The starting design is a 78-residue minibinder that lays its first strand alongside the N-terminal strand of a head decoration protein from the Rhizobium/Agrobacterium group. All structures and binding effects described here are predicted by computation; none is measured in the laboratory.

Target sequence: MNRVAAAFILSTARSDRSYSTVTLKESETEYVSGEVVVAEYEEAVSASGDFDTPTGLWVAATSVPAADFEGYAKVKAAFLVRPTLATDGDINELVVDQDAEVRTSDTTLSALSAPAKALIVAAVEAAGIKLR

Starting design: SELRERVRRESREKLDKMGISPDLELEVLVDPNAYRVLLYAFKNGVPKPLEYFFESGEEYDEAVEVAEEVVEEVEAEQ

Predicted starting complex, target first:
Amino acid sequence: MNRVAAAFILSTARSDRSYSTVTLKESETEYVSGEVVVAEYEEAVSASGDFDTPTGLWVAATSVPAADFEGYAKVKAAFLVRPTLATDGDINELVVDQDAEVRTSDTTLSALSAPAKALIVAAVEAAGIKLR
Amino acid sequence: SELRERVRRESREKLDKMGISPDLELEVLVDPNAYRVLLYAFKNGVPKPLEYFFESGEEYDEAVEVAEEVVEEVEAEQ
């Protein structure tokens, strides 16, 4: 049985160049197809003087407080390909993180706060993602 | 058909290169509005997705069937 997913993907680079693997953090809430995910950082040094050491995990951007985004100079962001349930621990999954065309209405981008959206749009566009 | 042979050949070549074993995850993901089929292929944190785009519903339906057949064959080999 196939799943209806990845509707946000309008085009990608040849082969698998638009895709990367990330580790999604354990969550009680399902990650959806088209979920905007961001790299998580430990509280250390950031653009505002906090920690900038990555944890190695990625989280739903909607799960990060808007105030945290206001303190960042940059983020790493991507779009999750398939619905993912990480209730039993962190899980490796496929994201679109570069050189693609993305239908914004099929992602969680519109649900983000203005500061989060601004940083995420900047990050994905710099990676060659065209938002439609 | 030529479409069935192409989709099967391309899928099997990539999957055989990845190595068929129980840690190879496969799923057919579809977008019927764009006539797009994605053979989601993932092994030990390494993604090797295969995307197919079609111009008609008939080709799309056929490609979905082939992709599902390939997944079943590979899972039986695991």

Binder Val28 and Val30 form backbone hydrogen bonds with the target strand, while binder Glu25, Glu27, Leu29 and Tyr40 gather around target Arg82. The binder's third strand lies across target Tyr19, Thr21 and Leu94. Every mutation is in the binder, and each design is built from and compared with the current lead, initially this sequence.

## Design 1

With p.Leu29Arg, predicted binding is much weaker. Leu29, in the first strand, rests against target Ala5 and Arg82, whereas the variant cannot be placed reliably on the target. Replacing a hydrophobic contact with a positive charge beside Arg82 is a plausible cause.

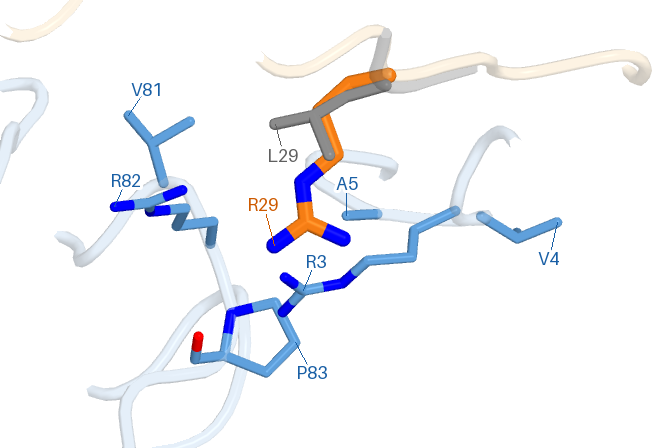
The p.Leu29Arg variant is overlaid on the earlier pose, with the old side chain gray, the new one orange and target residues, including Ala5 and Arg82, blue. In every panel, a dashed line is a polar contact in that particular model; the text goes by what most predictions agree on, which may be fewer bonds.

## Design 2

The combination p.Glu27Trp/p.Arg36Tyr/p.Phe42His is computed to be strongly unfavorable. In the lead, Glu27 forms salt bridges with target Arg3 and Arg82, Arg36 hydrogen-bonds to the backbone of target Ala5 and Ala6, and Phe42 touches target Asn92. No dependable complex emerges for the variant, and the three effects cannot be separated.

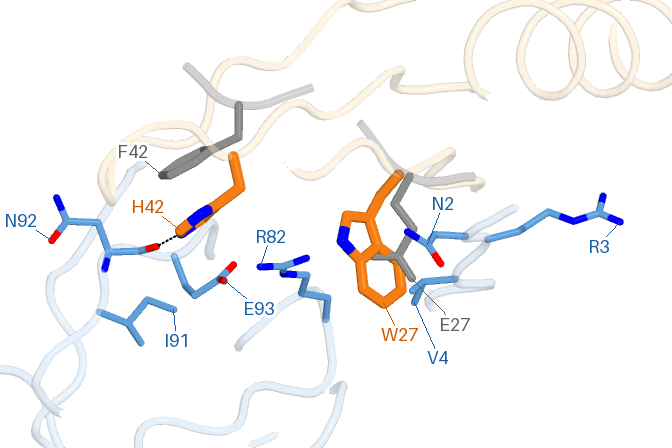
Mutations p.Glu27Trp and p.Phe42His are shown with target Arg3, Arg82 and Asn92.

## Design 3

The modelled interface improves with p.Glu27Asp/p.Arg36Leu/p.Lys48His, which becomes the current lead. The shorter Asp27 keeps the salt bridge to target Arg82 but releases Arg3. In the second strand, Leu36 trades arginine's bonds to the target backbone for hydrophobic contact with target Ile9. His48 gives up the salt bridge to target Asp16 and finds no lasting partner.

The strand pairing also shifts: binder Val28 loses its backbone bond to target Arg3, and binder Val30 gains one to target Val4. The new packing and pairing may outweigh the lost charge pairs, although no single mutation can be credited.

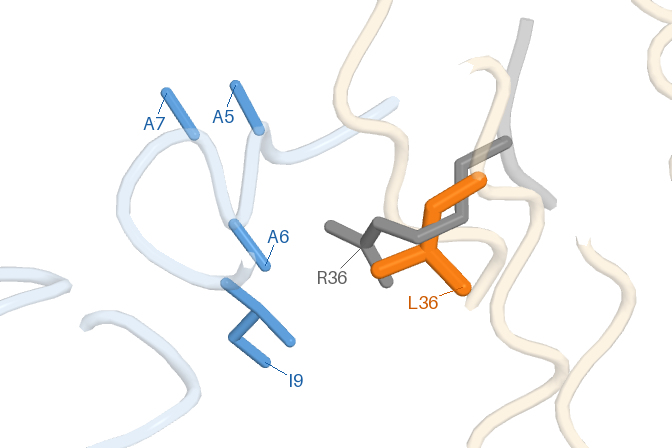
Mutation p.Arg36Leu appears with target Ala5, Ala6 and Ile9.

## Design 4

Predicted affinity falls sharply with p.Glu25Arg/p.Val28Leu/p.Tyr40Phe. In the lead, Glu25 grazes target Arg82, Val28 pairs with the backbone of target Val4, and Tyr40 hydrogen-bonds to target Arg82 and Glu93. The variant has no well-defined binding mode. Added positive charge near Arg82 and loss of the tyrosine hydroxyl could both contribute.

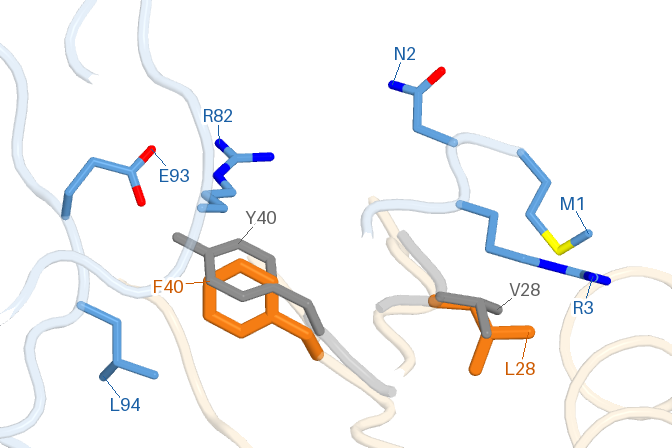
Mutations p.Tyr40Phe and p.Val28Leu are drawn with target Arg3, Arg82 and Glu93.

## Design 5

Under p.Glu51Arg, the modelled interface deteriorates markedly. Glu51, in the third strand, lies against target Thr12 and Tyr19 and hydrogen-bonds to both. Arginine keeps a bond to Thr12 but leaves Tyr19 for the backbone of target Ala13 and Arg14. The Tyr19 interaction apparently matters more than relieving the glutamate's proximity to the negatively charged target Asp16.

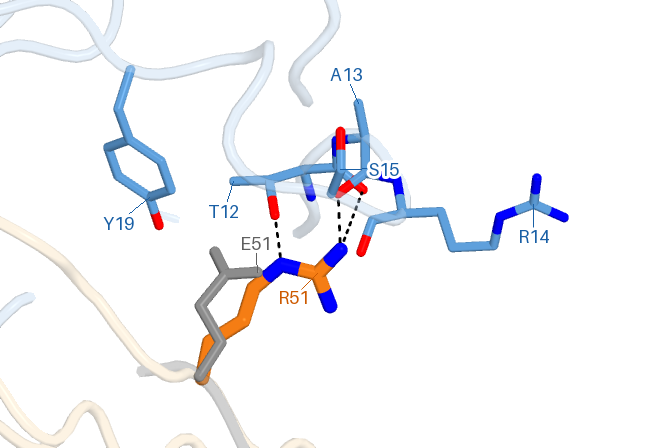
Target Thr12, Arg14 and Tyr19 accompany p.Glu51Arg.

## Design 6

The mutation p.Asp31Glu makes predicted binding far weaker. Asp31, at the end of the first strand, contacts target Ala7 and forms a salt bridge with target Arg103. Glutamate retains only the Ala7 contact. Since the charge is unchanged, the extra methylene probably carries the carboxylate out of position.

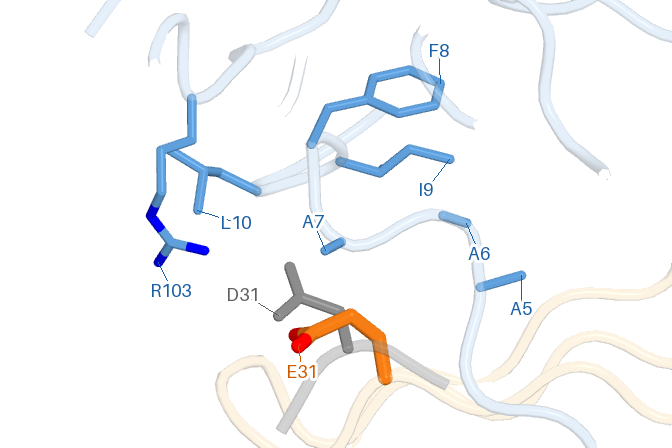
Mutation p.Asp31Glu is shown with target Ala7 and Arg103.

## Design 7

Predicted affinity rises with p.Asn33Asp. Asn33, in the loop after the first strand, already leans on target Arg103. Aspartate, nearly identical in shape, preserves that contact and adds a salt bridge, which likely explains the gain. This design becomes the current lead, retaining the three mutations of design 3.

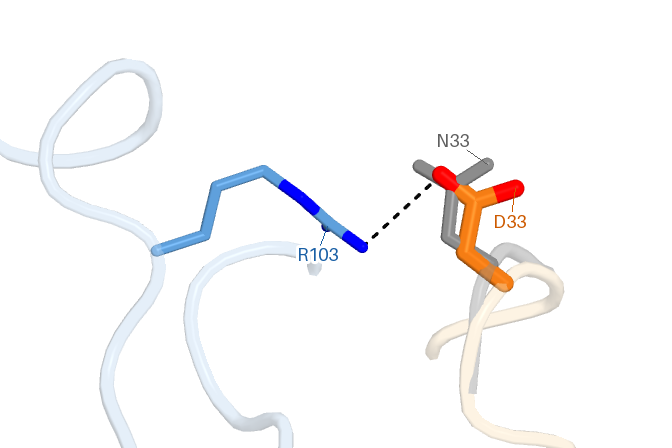
Mutation p.Asn33Asp appears beside target Arg103.

## Design 8

On its own, p.Tyr40Phe is computed to be highly unfavorable. The ring, in the second strand, still sits against target Arg82 and Leu94, but the hydrogen bonds to target Arg82 and Glu93 disappear. Binder Phe53 also loses contact with target Thr12. Only a hydroxyl is removed, suggesting that this site needs polar bonding as well as packing.

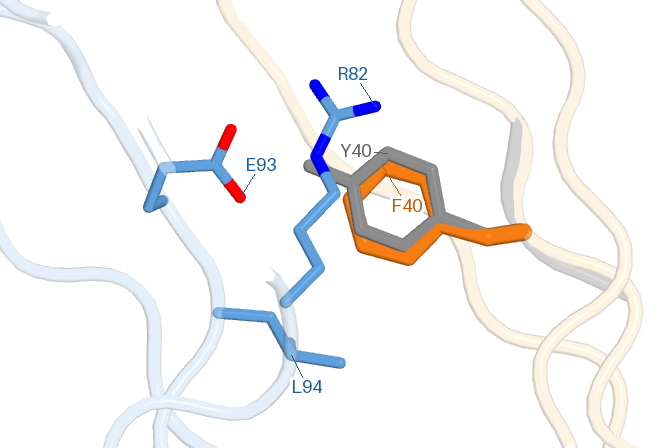
Target Arg82, Glu93 and Leu94 are drawn around p.Tyr40Phe.

## Design 9

With p.Phe42Pro, predicted affinity falls steeply. Phe42 only brushes target Arg82 and Asn92, so its contacts hardly explain why the variant lacks a credible docked arrangement. Proline has no amide hydrogen and restricts the backbone, and it may distort the second strand.

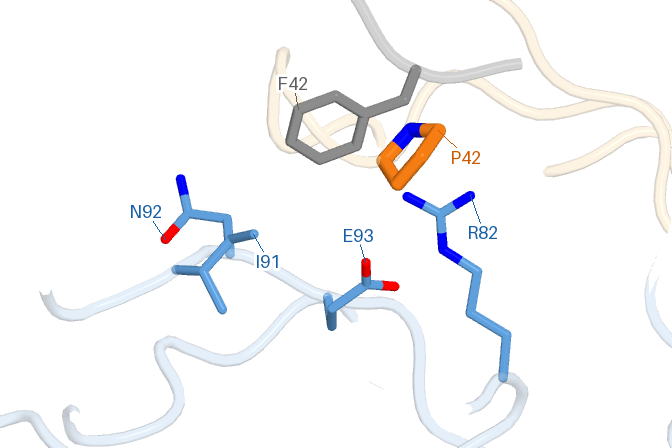
Mutation p.Phe42Pro is shown with target Arg82 and Asn92.

## Design 10

The modelled interface deteriorates greatly with p.Val28Tyr/p.Leu36Trp/p.Glu68Asp. Tyr28 keeps the backbone bond to target Val4 and adds contact with target Arg3, while Trp36 touches target Ala6 as well as Ile9. In the second helix, Asp68 still reaches target Met1 but loses glutamate's packing and salt bridge with Arg3.

Elsewhere, binder Asp31 loses its salt bridge to target Arg103, and binder Leu38 parts from target Tyr19. The larger rings may displace neighboring contacts, but their effect is entangled with that of the shortened acid.

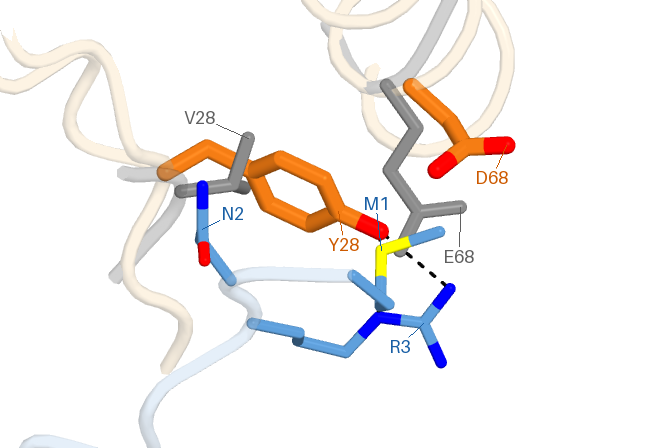
Mutations p.Val28Tyr and p.Glu68Asp appear with target Met1, Asn2 and Arg3.

## Design 11

Predicted binding is much weaker for p.Gly45Gln. Gly45, in the loop between the second and third strands, hydrogen-bonds through its backbone to target Asn92. With glutamine, the binder's placement becomes uncertain. The turn may require a conformation that glycine adopts far more readily.

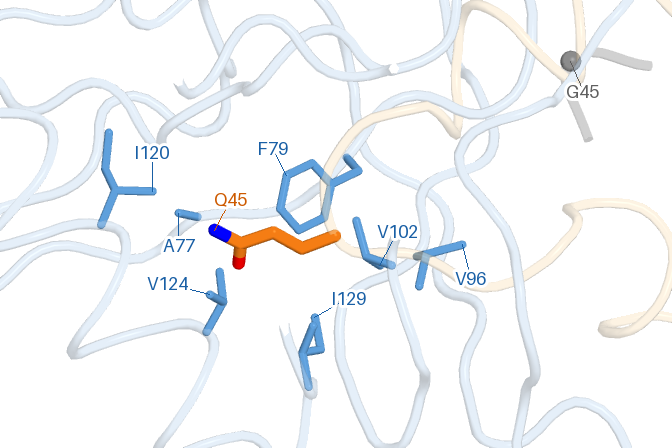
The p.Gly45Gln variant is overlaid on the earlier pose, with target Phe79, Val96 and Val102 among the residues drawn.

## Design 12

Together, p.Leu26Gln/p.Leu29Arg/p.Phe53Asn are computed to be very unfavorable. In the lead, Leu26 has no persistent target contact, Leu29 rests on target Val4 and Arg82, and Phe53 covers target Leu10, Ser11 and Thr12. The variant yields no trustworthy complex. Arg29 could suffice to explain this, given design 1, so the cost of removing the Phe53 ring remains unresolved.

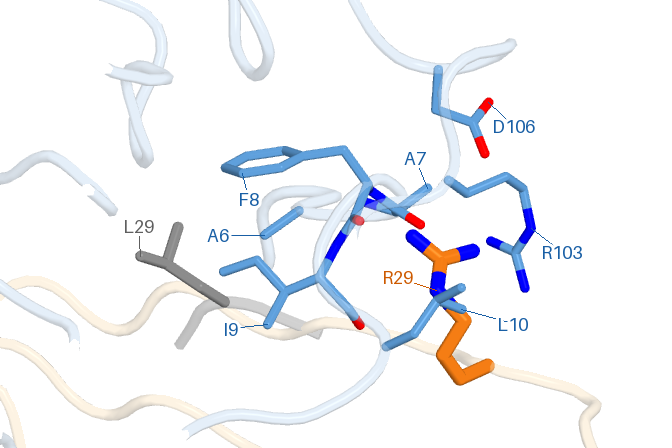
Mutation p.Leu29Arg is shown with the variant overlaid on the earlier pose, alongside target Phe8, Ile9 and Arg103.

## Design 13

For p.Leu29Ala/p.Asp33Tyr/p.Tyr40Ile, predicted affinity falls substantially. Ala29 only skims target Val4, Ala6 and Val81, in place of leucine's firmer packing. Tyr33 touches target Arg103 without a salt bridge, and Ile40 keeps target Leu94 but loses Arg82 and Glu93. Binder Phe42 picks up those two residues, apparently without offsetting the combined losses.

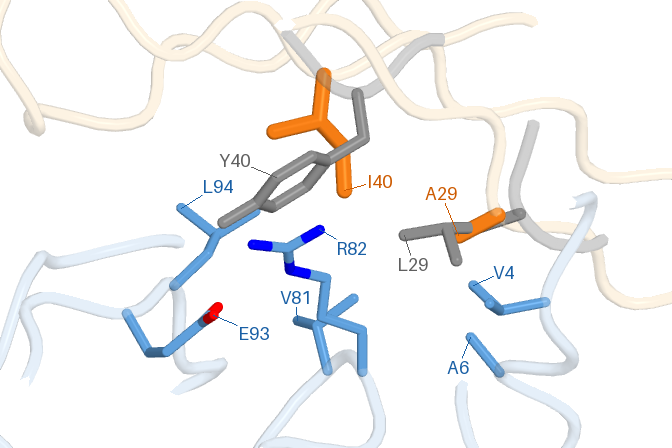
Mutations p.Tyr40Ile and p.Leu29Ala are drawn with target Val4, Arg82 and Leu94.

## Design 14

Predicted binding is weaker with p.Leu26Val/p.Tyr40Val/p.Glu75Leu. Binder positions 26 and 75 make no sustained target contact before or after. Val40 retains only target Leu94, making the lost tyrosine interactions the likeliest cause. Binder Leu29 gains contact with target Val81, and binder Phe42 with target Arg82 and Glu93. The contacts do not clearly explain why the penalty is milder than in other designs lacking Tyr40.

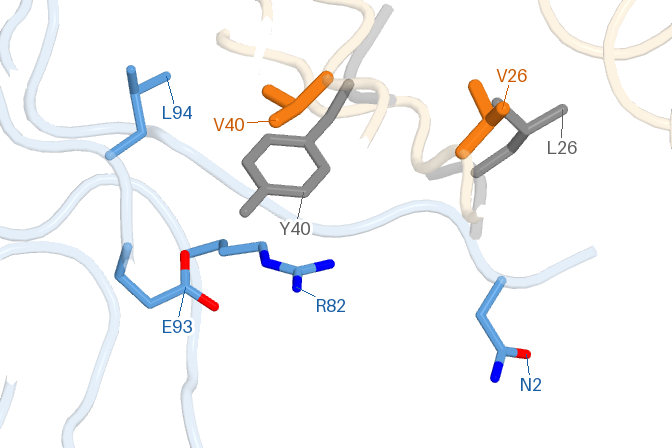
Mutations p.Tyr40Val and p.Leu26Val appear with target Asn2, Arg82 and Leu94.

## Design 15

The set p.Ala34Glu/p.Phe53Tyr/p.Glu68Phe is computed to be strongly unfavorable. In the lead, loop residue Ala34 and Phe53 both touch target Leu10, while Glu68 forms a salt bridge with target Arg3. The variant cannot be positioned with confidence. A new charge beside hydrophobic Leu10 and removal of the partner of Arg3 are both possible causes, though neither is isolated.

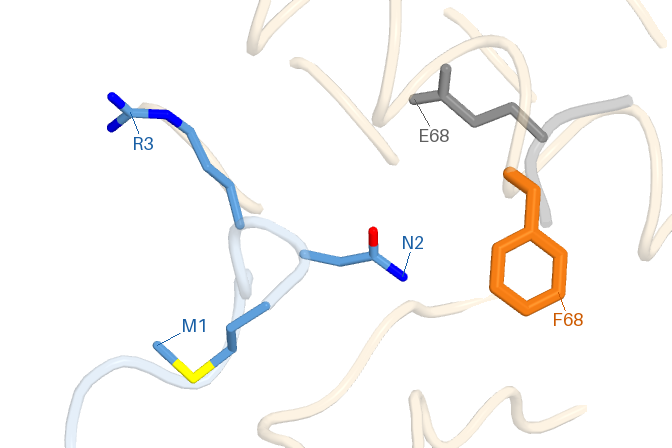
Target Met1, Asn2 and Arg3 are shown with p.Glu68Phe.

## Design 16

With p.Asp27Pro, the modelled interface deteriorates severely. The salt bridge to target Arg82 gives way to glancing contact with target Asn2 and Arg82. Binder Leu29 and Phe42 gain contacts with target Val81 and Arg82, respectively. These seem insufficient to repay the lost charge pair and any strain that proline places on the pairing strand.

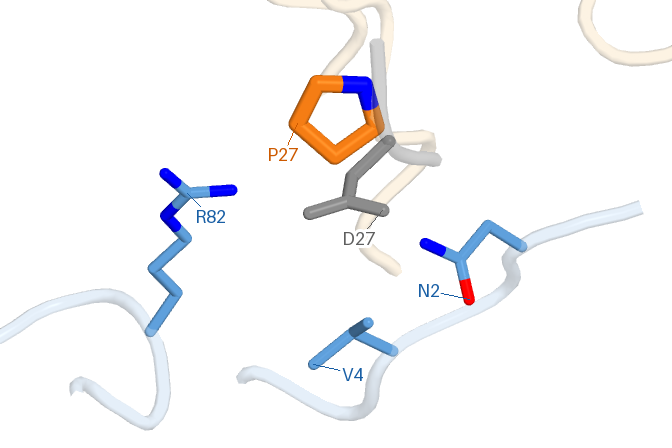
Mutation p.Asp27Pro is drawn with target Asn2, Val4 and Arg82.

## The resulting interface

The best design overall is design 7, which carries p.Glu27Asp/p.Asn33Asp/p.Arg36Leu/p.Lys48His. Its predicted binding is far stronger than that of the starting design, and its interface is modelled with confidence.

Final sequence: SELRERVRRESREKLDKMGISPDLELDVLVDPDAYLVLLYAFKNGVPHPLEYFFESGEEYDEAVEVAEEVVEEVEAEQ

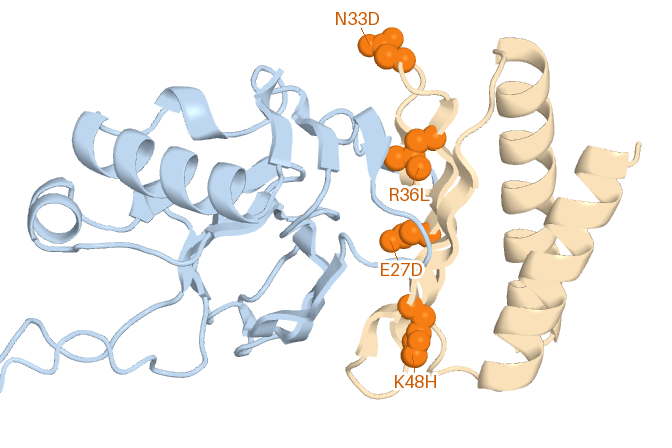
The whole complex shows the target in pale blue and the binder in pale orange, with side chains that differ from the start as orange spheres.

The predictions favor a binder that pairs the backbone of Val28 and Val30 with target Val4 and Ala6 and meets the target's arginines with acids. Binder Glu25 and Asp27 engage target Arg82, binder Asp31 and Asp33 engage target Arg103, and binder Glu68 engages target Arg3. Length matters alongside charge, with aspartate preferred over glutamate at position 31.

Single mutations also support a hydrophobic leucine at binder position 29, a hydrogen-bonding tyrosine at 40, and a glutamate at 51 facing target Thr12 and Tyr19. Nonpolar Ala34, Leu36 and Phe53 on the binder cover target Ile9 through Thr12, although their evidence comes only from combined mutations. The predictions disfavor arginine at 29 or 51, proline in the strands at 27 or 42, glutamine in place of the turn glycine at 45, and loss of the Tyr40 hydroxyl.